A glutamate near the end of a helix, flanked by a tyrosine and an arginine, marks the site on this target, an Lrp/AsnC ligand binding domain-containing protein from Thiothrix sp. The binder is an antibody Fv. All structures and binding effects here are inferred by computation rather than observed.

Target sequence: MNCVFVQLRCKPGTTYAVADEIYERDIVSELYSTSGEFDLLLKIYIPHDEDIGKFLNERILDIPNIKRSLTTLTFKAF

Starting Fv: VH: EVQLVESGGGLVQPGGSLRLSCAASGFTLSDNNMSWVRQAPGKGLEWVSVIWRDGRINYADSVKGRFTISRHNSKNTLYLQMNSLRAEDTAVYYCARGASRFDVWGQGTTVTVSS VL: DIVMTQSPSFLSASVGDRVTITCRASQGLEFQGLAWYQQKPGKAPKLLIYATSLLASGVPSRFSGSGSGTEFTLTISSLQPEDFATYYCQQRELKRPTTFGQGTKLEIK

Structure prediction before any mutation:
């Protein structure tokens, strides 16, 4: 499994609705509200045989009210 | 107008089988997570199974190995195959849109498991 | 599984009353995804509230939800005749089966 982090910036007033839709999909292992440039932080495990970009586009990034996202790939946990 | 209609309930003996159907109209079933939720007579609600939009499937521990959820996309229909039925499976079975937020429900179909 | 316990189990009230129903989780809920449903006799449940406090489509503004951690409330600010029903809370934690409270039956006094 590849560990990927995604940060989401939501349209004003929509963060909880976006988070609820992420819960409805049940694909993240952890979900946090955050301060700063982004509103939500997602931790996602993606099977090694899946295209990460396609996985995210099809299962996360099609949610309404996402203004921008930042994806961070990981290589090794310490 | 969004609608779910269940069918296939009835009286069955312990150890028997039934197949429930849920016809969806007003939306595309395969674009949504879909669940079965049941309610025993005089009791509360119990989630039974989900088929996720992406094709993943989960079951409640109480039905795992005995029930199979499936869908037929061109028929816009959800199914629940129930095998090895027990008295405690007696309930009204609801088809619901969602995995954990159930925003559309059918009217329910009654399954009675009795000798 | 997370056990959801509602209180009271039965509630008798008059039209116009303010009513509060409490739902307690057996462990702290990390996300505010809790939902409330209304069910009238012989009918399917109807979603009232999701994400702890967001009203579902078509739900009157006299319904409100709040809470966090282990304790959540549904409030009806001025009870109407059509509000006499059974109410269920539901937890919606990640990677865990969703579970419902045992229900609160609201009856006319």
């Amino acid at each position: 499994m590849n560990c990927v982090f995604v940060q989401l910036r939501c349209k004003p007033g929509t963060t909880y609705a976006v988070a609820d839709e992420i819960y409805e999909r049940d694909i993240v292992s952890e979900l946090y509200s955050t301060s700063g440039e982004f509103d939500l932080l997602l931790k996602i495990y993606i099977p090694h045989d899946e295209d990460i970009g396609k996985f995210l586009n099809e299962r996360i990034l099609d949610i309404p009210n996402i203004k921008r996202s930042l994806t961070t790939l990981t290589f090794k946990a310490f | 107008e969004v609608q779910l209609v269940e069918s296939g309930g009835g009286l069955v003996q312990p150890g028997g089988s039934l197949r429930l159907s849920c016809a969806a109209s007003g939306f595309t079933l395969s674009d949504n997570n879909m669940s079965w939720v049941r309610q025993a007579p005089g009791k509360g609600l119990e989630w039974v199974s989900v088929i996720w939009r992406d094709g993943r499937i989960n079951y409640a521990d109480s039905v795992k190995g005995r029930f199979t959820i499936s869908r037929h996309n061109s028929k816009n229909t959800l199914y629940l195959q129930m095998n090895s039925l027990r008295a405690e499976d007696t309930a009204v079975y609801y088809c619901a849109r969602g995995a954990s937020r159930f925003d559309v429900w059918g009217q329910g179909t009654t399954v009675t498991v009795s000798s | 599984d997370i056990v959801m316990t509602q209180s009271p189990s039965f509630l008798s009230a008059s039209v116009g009353d303010r009513v509060t129903i409490t739902c307690r989780a057996s462990q702290g809920l990390e996300f505010q995804g809790l939902a409330w449903y209304q069910q009238k006799p012989g009918k399917a449940p109807k979603l009232l509230i999701y994400a702890t406090s967001l009203l579902a489509s078509g739900v009157p503004s006299r319904f409100s939800g709040s809470g966090s951690g282990t304790e959540f409330t549904l409030t009806i600010s001025s009870l109407q005749p059509e509000d006499f029903a059974t109410y269920y809370c539901q937890q919606r934690e990640l990677k865990r089966p969703t579970t419902f409270g045992q229900g609160t039956k609201l009856e006319i006094k």

Binder residues carry H: or L: for the heavy or light chain, each numbered sequentially; target residues have no prefix. At the start, H:Asn33 and CDR-H3 hydrogen-bond to that glutamate, Glu24. H:Arg101 and L:Arg92 form salt bridges with Asp20, L:Phe31 and L:Leu94 lie against Tyr23, and H:Arg56 and L:Lys95 engage the backbone around Asp26.

Step 1 tries L:Gln32→Ile in CDR-L1, and predicted binding is much stronger. The glutamine has no steady partner, whereas isoleucine rests on Ala19 and Tyr23, suggesting that this helix face suits a compact hydrophobic group. H:Trp52 also gains hydrogen bonds to the backbone of Glu24 and Arg25. This design becomes the current lead.

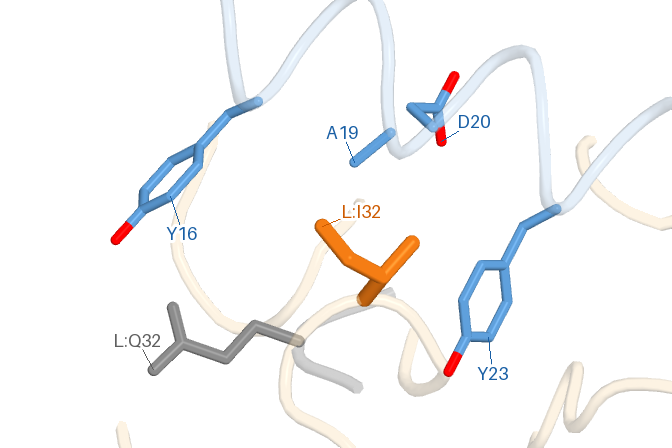
L:Gln32→Ile beside Tyr16, Ala19, Asp20 and Tyr23, with the old side chain gray, the new one orange and target residues blue. Only one of the repeated predictions is pictured each time, with dashes for its possible hydrogen bonds; the text counts only contacts that most of the models share.

Step 2, L:Ile32→Tyr, is expected to give a much weaker binder. The ring meets Tyr16 instead of Ala19 and Tyr23, and H:Trp52 loses its bonds to the target backbone. Tyrosine is probably too large for the space isoleucine fills, and isoleucine stays.

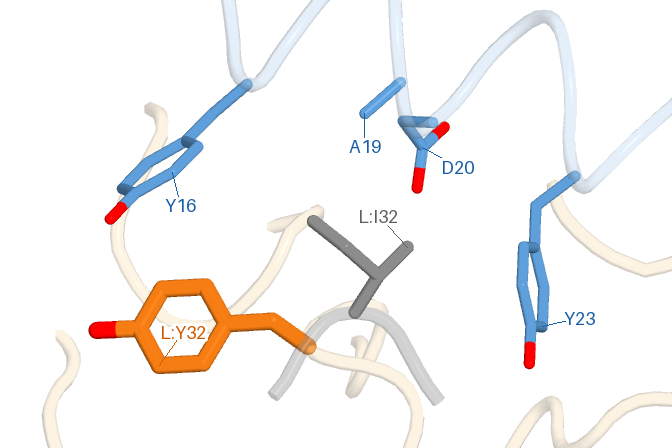
L:Ile32→Tyr with Tyr16, Ala19, Asp20 and Tyr23.

With H:Arg53→Lys + L:Glu93→Arg in step 3, predicted binding is stronger. In CDR-H2, the old arginine pairs with Asp62 but sits near the like-charged Arg25; lysine keeps no steady contact. Position 93 in CDR-L3 only grazes Tyr23 either way, while L:Ile32 gains packing on Asp20 and L:Arg92 on Tyr23. Reduced repulsion may help, but neither substitution can be credited alone. Both enter the current lead.

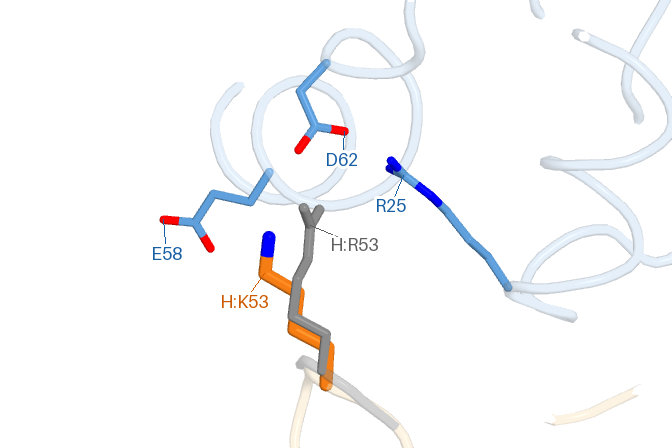
H:Arg53→Lys with Arg25, Glu58 and Asp62.

Step 4 makes H:Asp54→Phe in CDR-H2, and predicted binding weakens. A salt bridge to Arg59 becomes a packing contact, and H:Trp52 and H:Arg56 lose hydrogen bonds to the Arg25 backbone. The bulky ring may disturb these neighbours. Aspartate is retained.

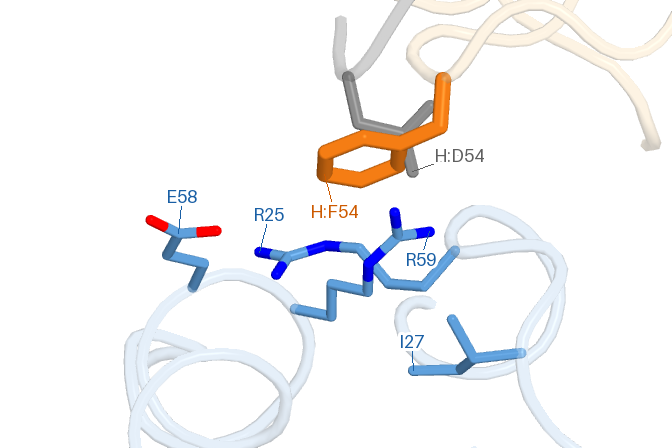
H:Asp54→Phe with Arg25, Ile27, Glu58 and Arg59.

Step 5 combines H:Arg56→Gln + H:Ser100→Ala, and the variant is expected to be a much weaker binder. The CDR-H2 arginine bonds to the backbone of Arg25 and Asp26, whereas glutamine hardly reaches Asp26. In CDR-H3, alanine touches Tyr23 and keeps the main-chain bond to Glu24 but lacks serine's hydroxyl bond. Either loss could matter, and the pair is dropped.

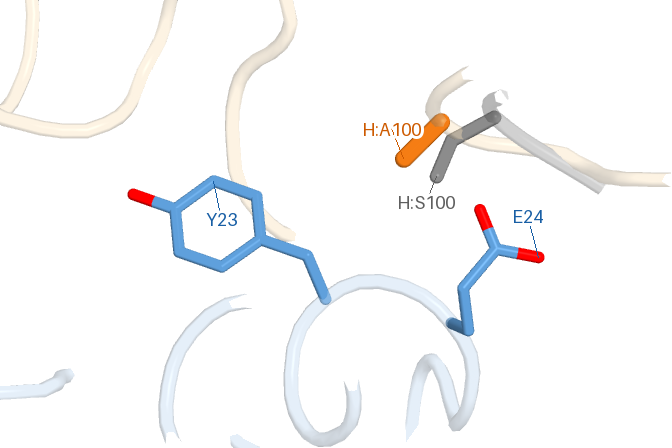
H:Ser100→Ala beside Tyr23 and Glu24.

In step 6, H:Asn33→Gln in CDR-H1 leaves predicted binding about the same. Asparagine's hydrogen bonds to Glu24 give way to glancing contacts with Glu21, Glu24 and Arg25. A new salt bridge from H:Lys53 to Asp62 and packing of H:Ala99 against Glu24 may compensate. The current lead stands.

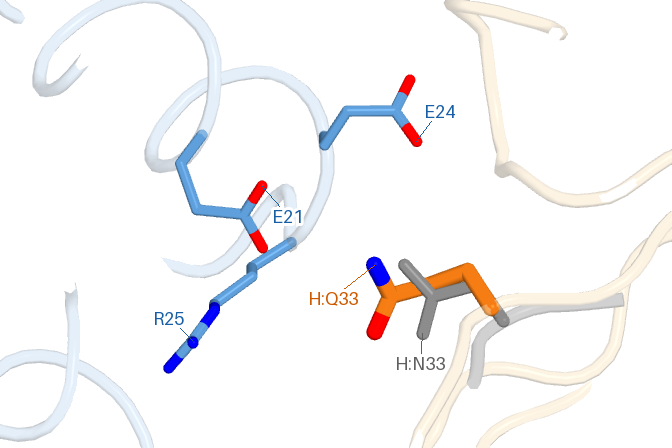
H:Asn33→Gln with Glu21, Glu24 and Arg25.

Step 7 tests L:Arg92→Gly + L:Leu94→Ile in CDR-L3, and predicted binding is far weaker. Glycine gives up arginine's salt bridge and hydrogen bond to Asp20, along with its contact on Tyr23. Isoleucine still meets Tyr23 but misses Val28 and Glu30, which leucine reaches. Charge pairing and packing shrink together, so their shares are unclear. Neither substitution is kept.

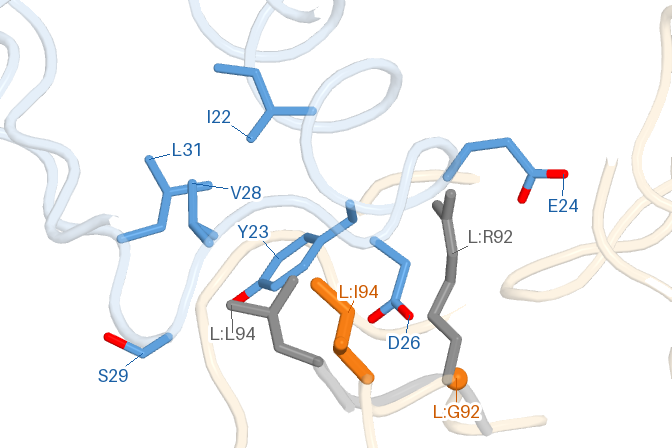
L:Arg92→Gly + L:Leu94→Ile with target residues including Tyr23, Glu24 and Val28.

For step 8, H:Asn33→Arg + L:Leu94→Phe, a much weaker binder is expected. Arginine replaces the hydrogen bonds to Glu24 with salt bridges to Glu21 and Glu24, but approaches the positive Arg25. Phenylalanine keeps Tyr23 and Val28 and trades Glu30 for Leu31. Repulsion or crowding may outweigh the new contacts, and the variant is set aside.

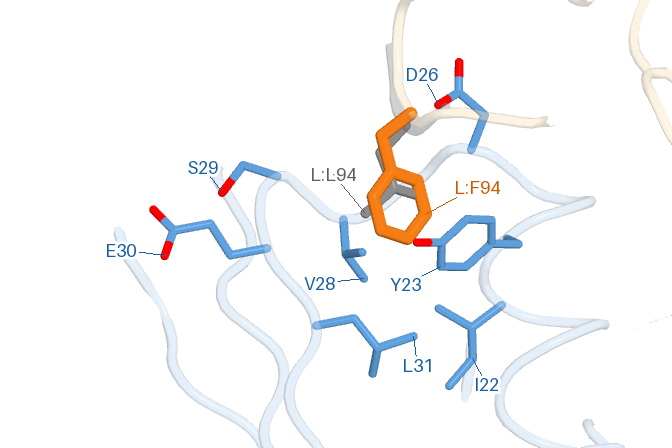
L:Leu94→Phe with target residues including Tyr23, Val28, Glu30 and Leu31.

Step 9 introduces L:Lys95→Leu in CDR-L3, with predicted binding essentially unchanged. Lysine's hydrogen bonds to the backbone of Asp26 and Ile27 are exchanged for packing along Asp26 through Ser29, while the binder's main chain still bonds to Asp26. The trade appears even, and lysine remains.

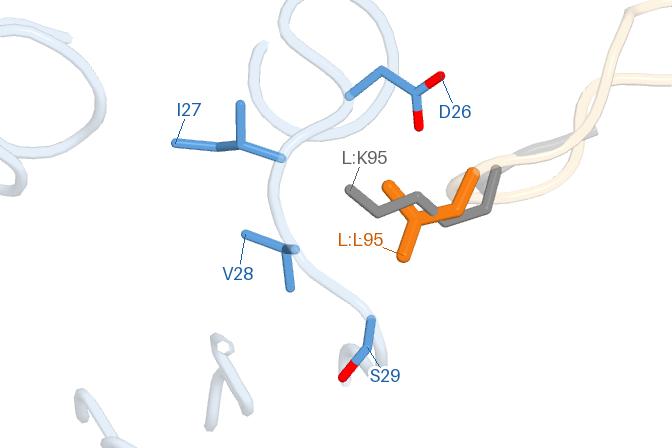
L:Lys95→Leu beside Asp26, Ile27, Val28 and Ser29.

Step 10 tries L:Lys95→Ser, and predicted binding is weaker. The main-chain bond to Asp26 survives, but serine supplies neither lysine's side-chain hydrogen bonds nor leucine's packing. The position seems to need enough length to reach the target loop by either means. Lysine stays.

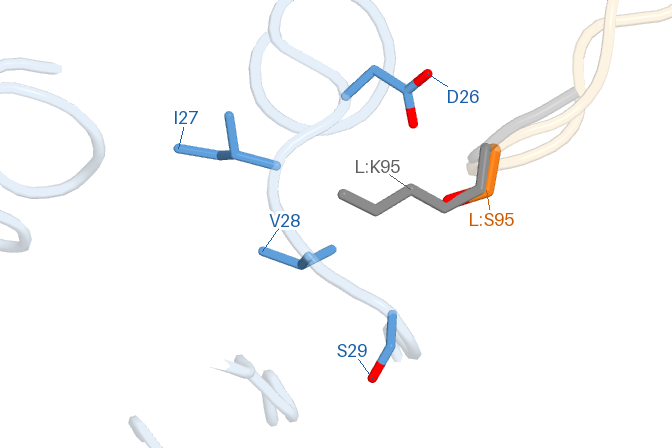
L:Lys95→Ser beside Asp26, Ile27, Val28 and Ser29.

Step 11, H:Arg56→Asn + H:Gly98→Asp, is expected to yield a far weaker binder. The variant cannot be placed reliably on the target, so its contacts are unknown. Asparagine may be too short for arginine's bonds to the Arg25 and Asp26 backbone, and aspartate would put negative charge where the CDR-H3 glycine skims Glu24. The current lead is unchanged.

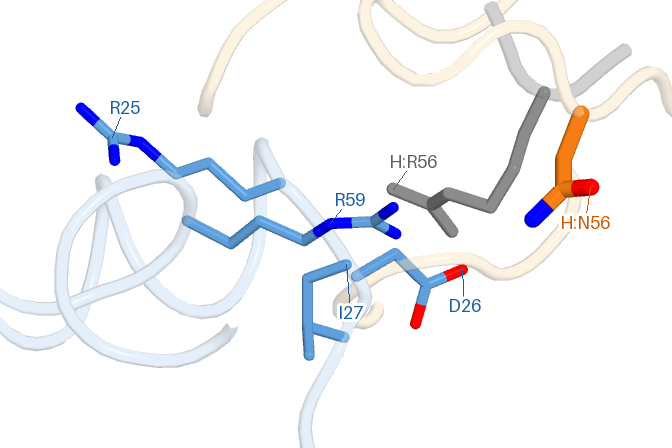
H:Arg56→Asn laid onto the earlier design's pose, with Arg25, Asp26, Ile27 and Arg59.

Step 12 pairs L:Phe31→Leu + L:Gly33→Glu in CDR-L1, and predicted binding is stronger. Leucine gives up phenylalanine's contact with Tyr16 and finds no steady replacement. Glutamate, where glycine had no partner, lies against Tyr23 and hydrogen-bonds to it. Fuller engagement of Tyr23 is a plausible cause, though the substitutions are not tested apart. Both join the current lead.

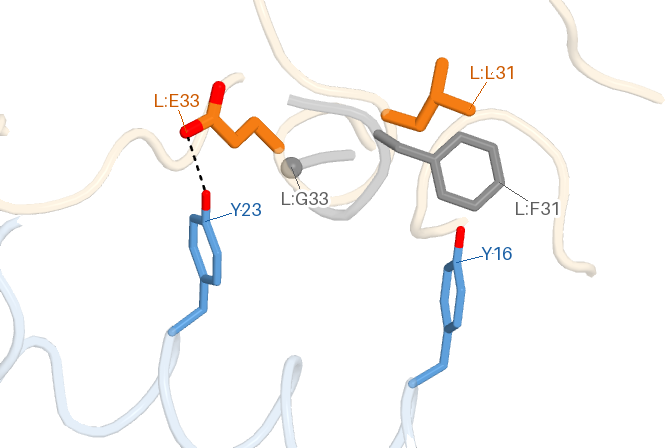
L:Phe31→Leu + L:Gly33→Glu with Tyr16 and Tyr23.

After H:Asp54→Glu + H:Arg56→Thr in step 13, predicted binding is much weaker. Glutamate leans on Arg59, which aspartate now only brushes. Threonine touches and hydrogen-bonds to Asp26 but lacks arginine's bonds to the target backbone and its packing on Ile27. H:Trp52 also loses its hydrogen bonds, suggesting a looser hold on the helix end. The pair is discarded.

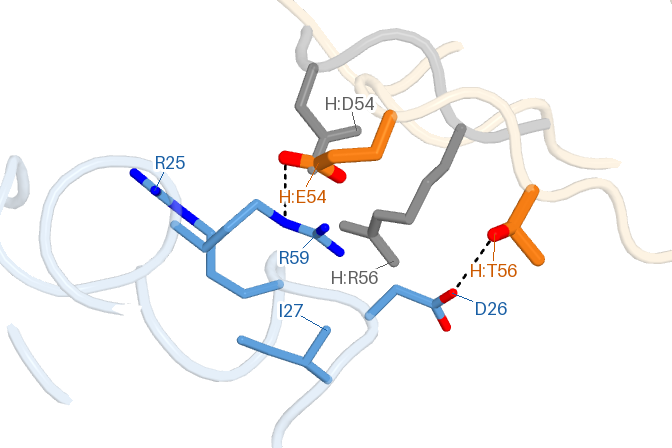
H:Asp54→Glu + H:Arg56→Thr with Arg25, Asp26, Ile27 and Arg59.

Step 14 makes L:Ile32→Ser + L:Leu94→Arg, and a much weaker binder is expected. No dependable bound arrangement emerges, so the explanation is tentative. Polar groups replace the isoleucine covering Ala19, Asp20 and Tyr23 and the leucine covering Tyr23 and Val28, probably stripping the tyrosine of its hydrophobic surroundings. Neither is carried forward.

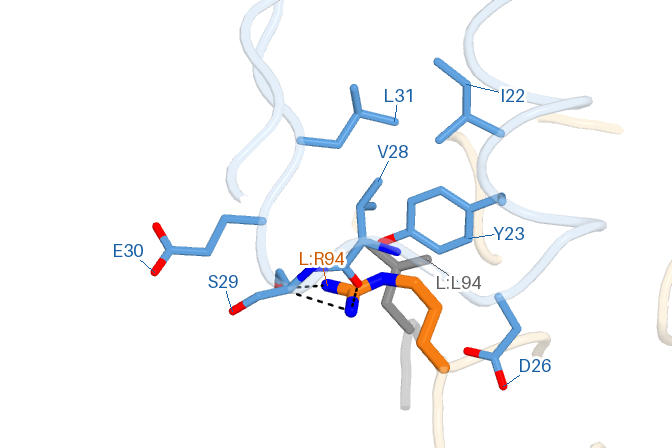
L:Leu94→Arg with target residues including Ile22, Tyr23 and Val28.

With H:Gly98→Ser + H:Arg101→Phe in CDR-H3, step 15 shows no clear change in predicted binding. Serine turns glycine's faint contact with Glu24 into a hydrogen bond. Phenylalanine only grazes Glu24, losing arginine's main-chain bond to it and the salt bridge to Asp20. Gain and loss may cancel, and the current lead holds.

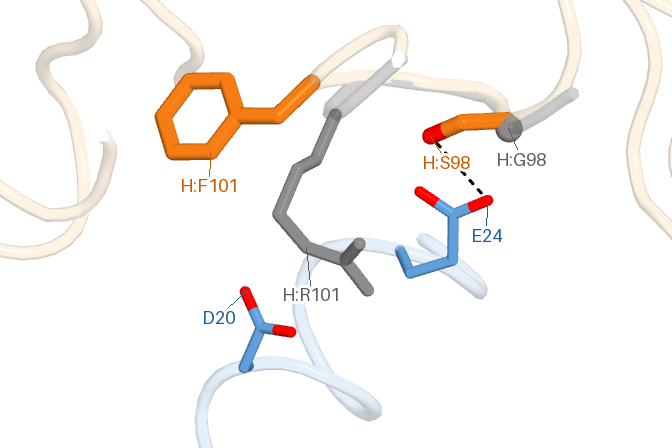
H:Gly98→Ser + H:Arg101→Phe with Asp20 and Glu24.

Step 16 tests H:Gly98→Gln, and predicted binding is far weaker. The modelled placement is too uncertain for contacts to explain this. Space beside Glu24 may admit glycine or serine but nothing larger, which would also fit the aspartate variant. Glycine stays.

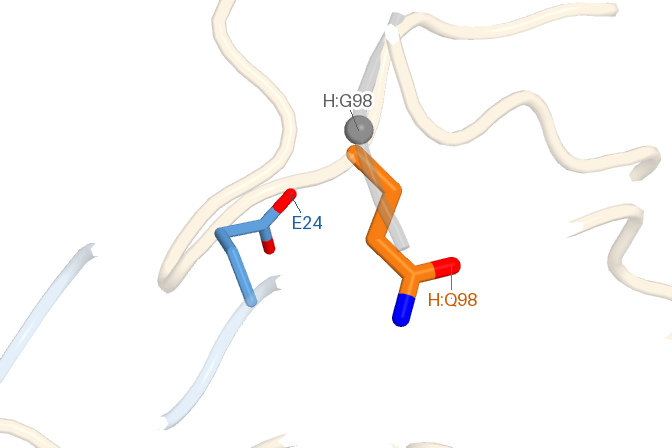
H:Gly98→Gln laid onto the earlier design's pose, with Glu24.

The best design overall is the lead from step 12, carrying H:Arg53→Lys + L:Phe31→Leu + L:Gln32→Ile + L:Gly33→Glu + L:Glu93→Arg. It is expected to be a much stronger binder than the starting Fv, and its interface is modelled with confidence.

Final Fv: VH: EVQLVESGGGLVQPGGSLRLSCAASGFTLSDNNMSWVRQAPGKGLEWVSVIWKDGRINYADSVKGRFTISRHNSKNTLYLQMNSLRAEDTAVYYCARGASRFDVWGQGTTVTVSS VL: DIVMTQSPSFLSASVGDRVTITCRASQGLELIELAWYQQKPGKAPKLLIYATSLLASGVPSRFSGSGSGTEFTLTISSLQPEDFATYYCQQRRLKRPTTFGQGTKLEIK

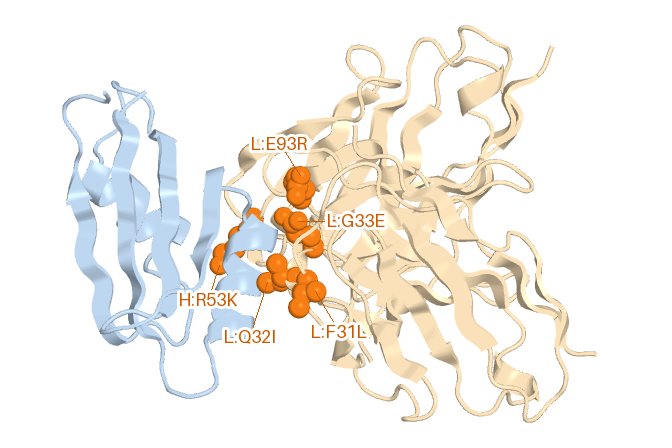
The whole final complex, with the target pale blue, the binder pale orange and side chains that differ from the start as orange spheres.

The predictions favor a binder that surrounds Tyr23 and hydrogen-bonds to Glu24 and the backbone just beyond it. Around the tyrosine, they prefer medium-sized aliphatic side chains, most clearly L:Ile32 and probably L:Leu94. Paired substitutions also point to L:Glu33 as a hydrogen-bond partner for Tyr23 and L:Arg92 as a counter-charge for Asp20. Glu24 is held by H:Asn33, the H:Ser100 hydroxyl and the CDR-H3 main chain, with a small residue preferred at H:98. The following backbone suits H:Trp52, the long donor side chain of H:Arg56, and a residue with reach at L:95, either lysine or leucine.

The predictions disfavor aromatic bulk at L:32 or H:54, serine at L:95 and glutamine at H:98. With less certainty, since these changes come only in pairs, they also argue against shortening H:Arg56, removing the L:Arg92 side chain, replacing L:Leu94, or placing arginine at H:33 beside Arg25.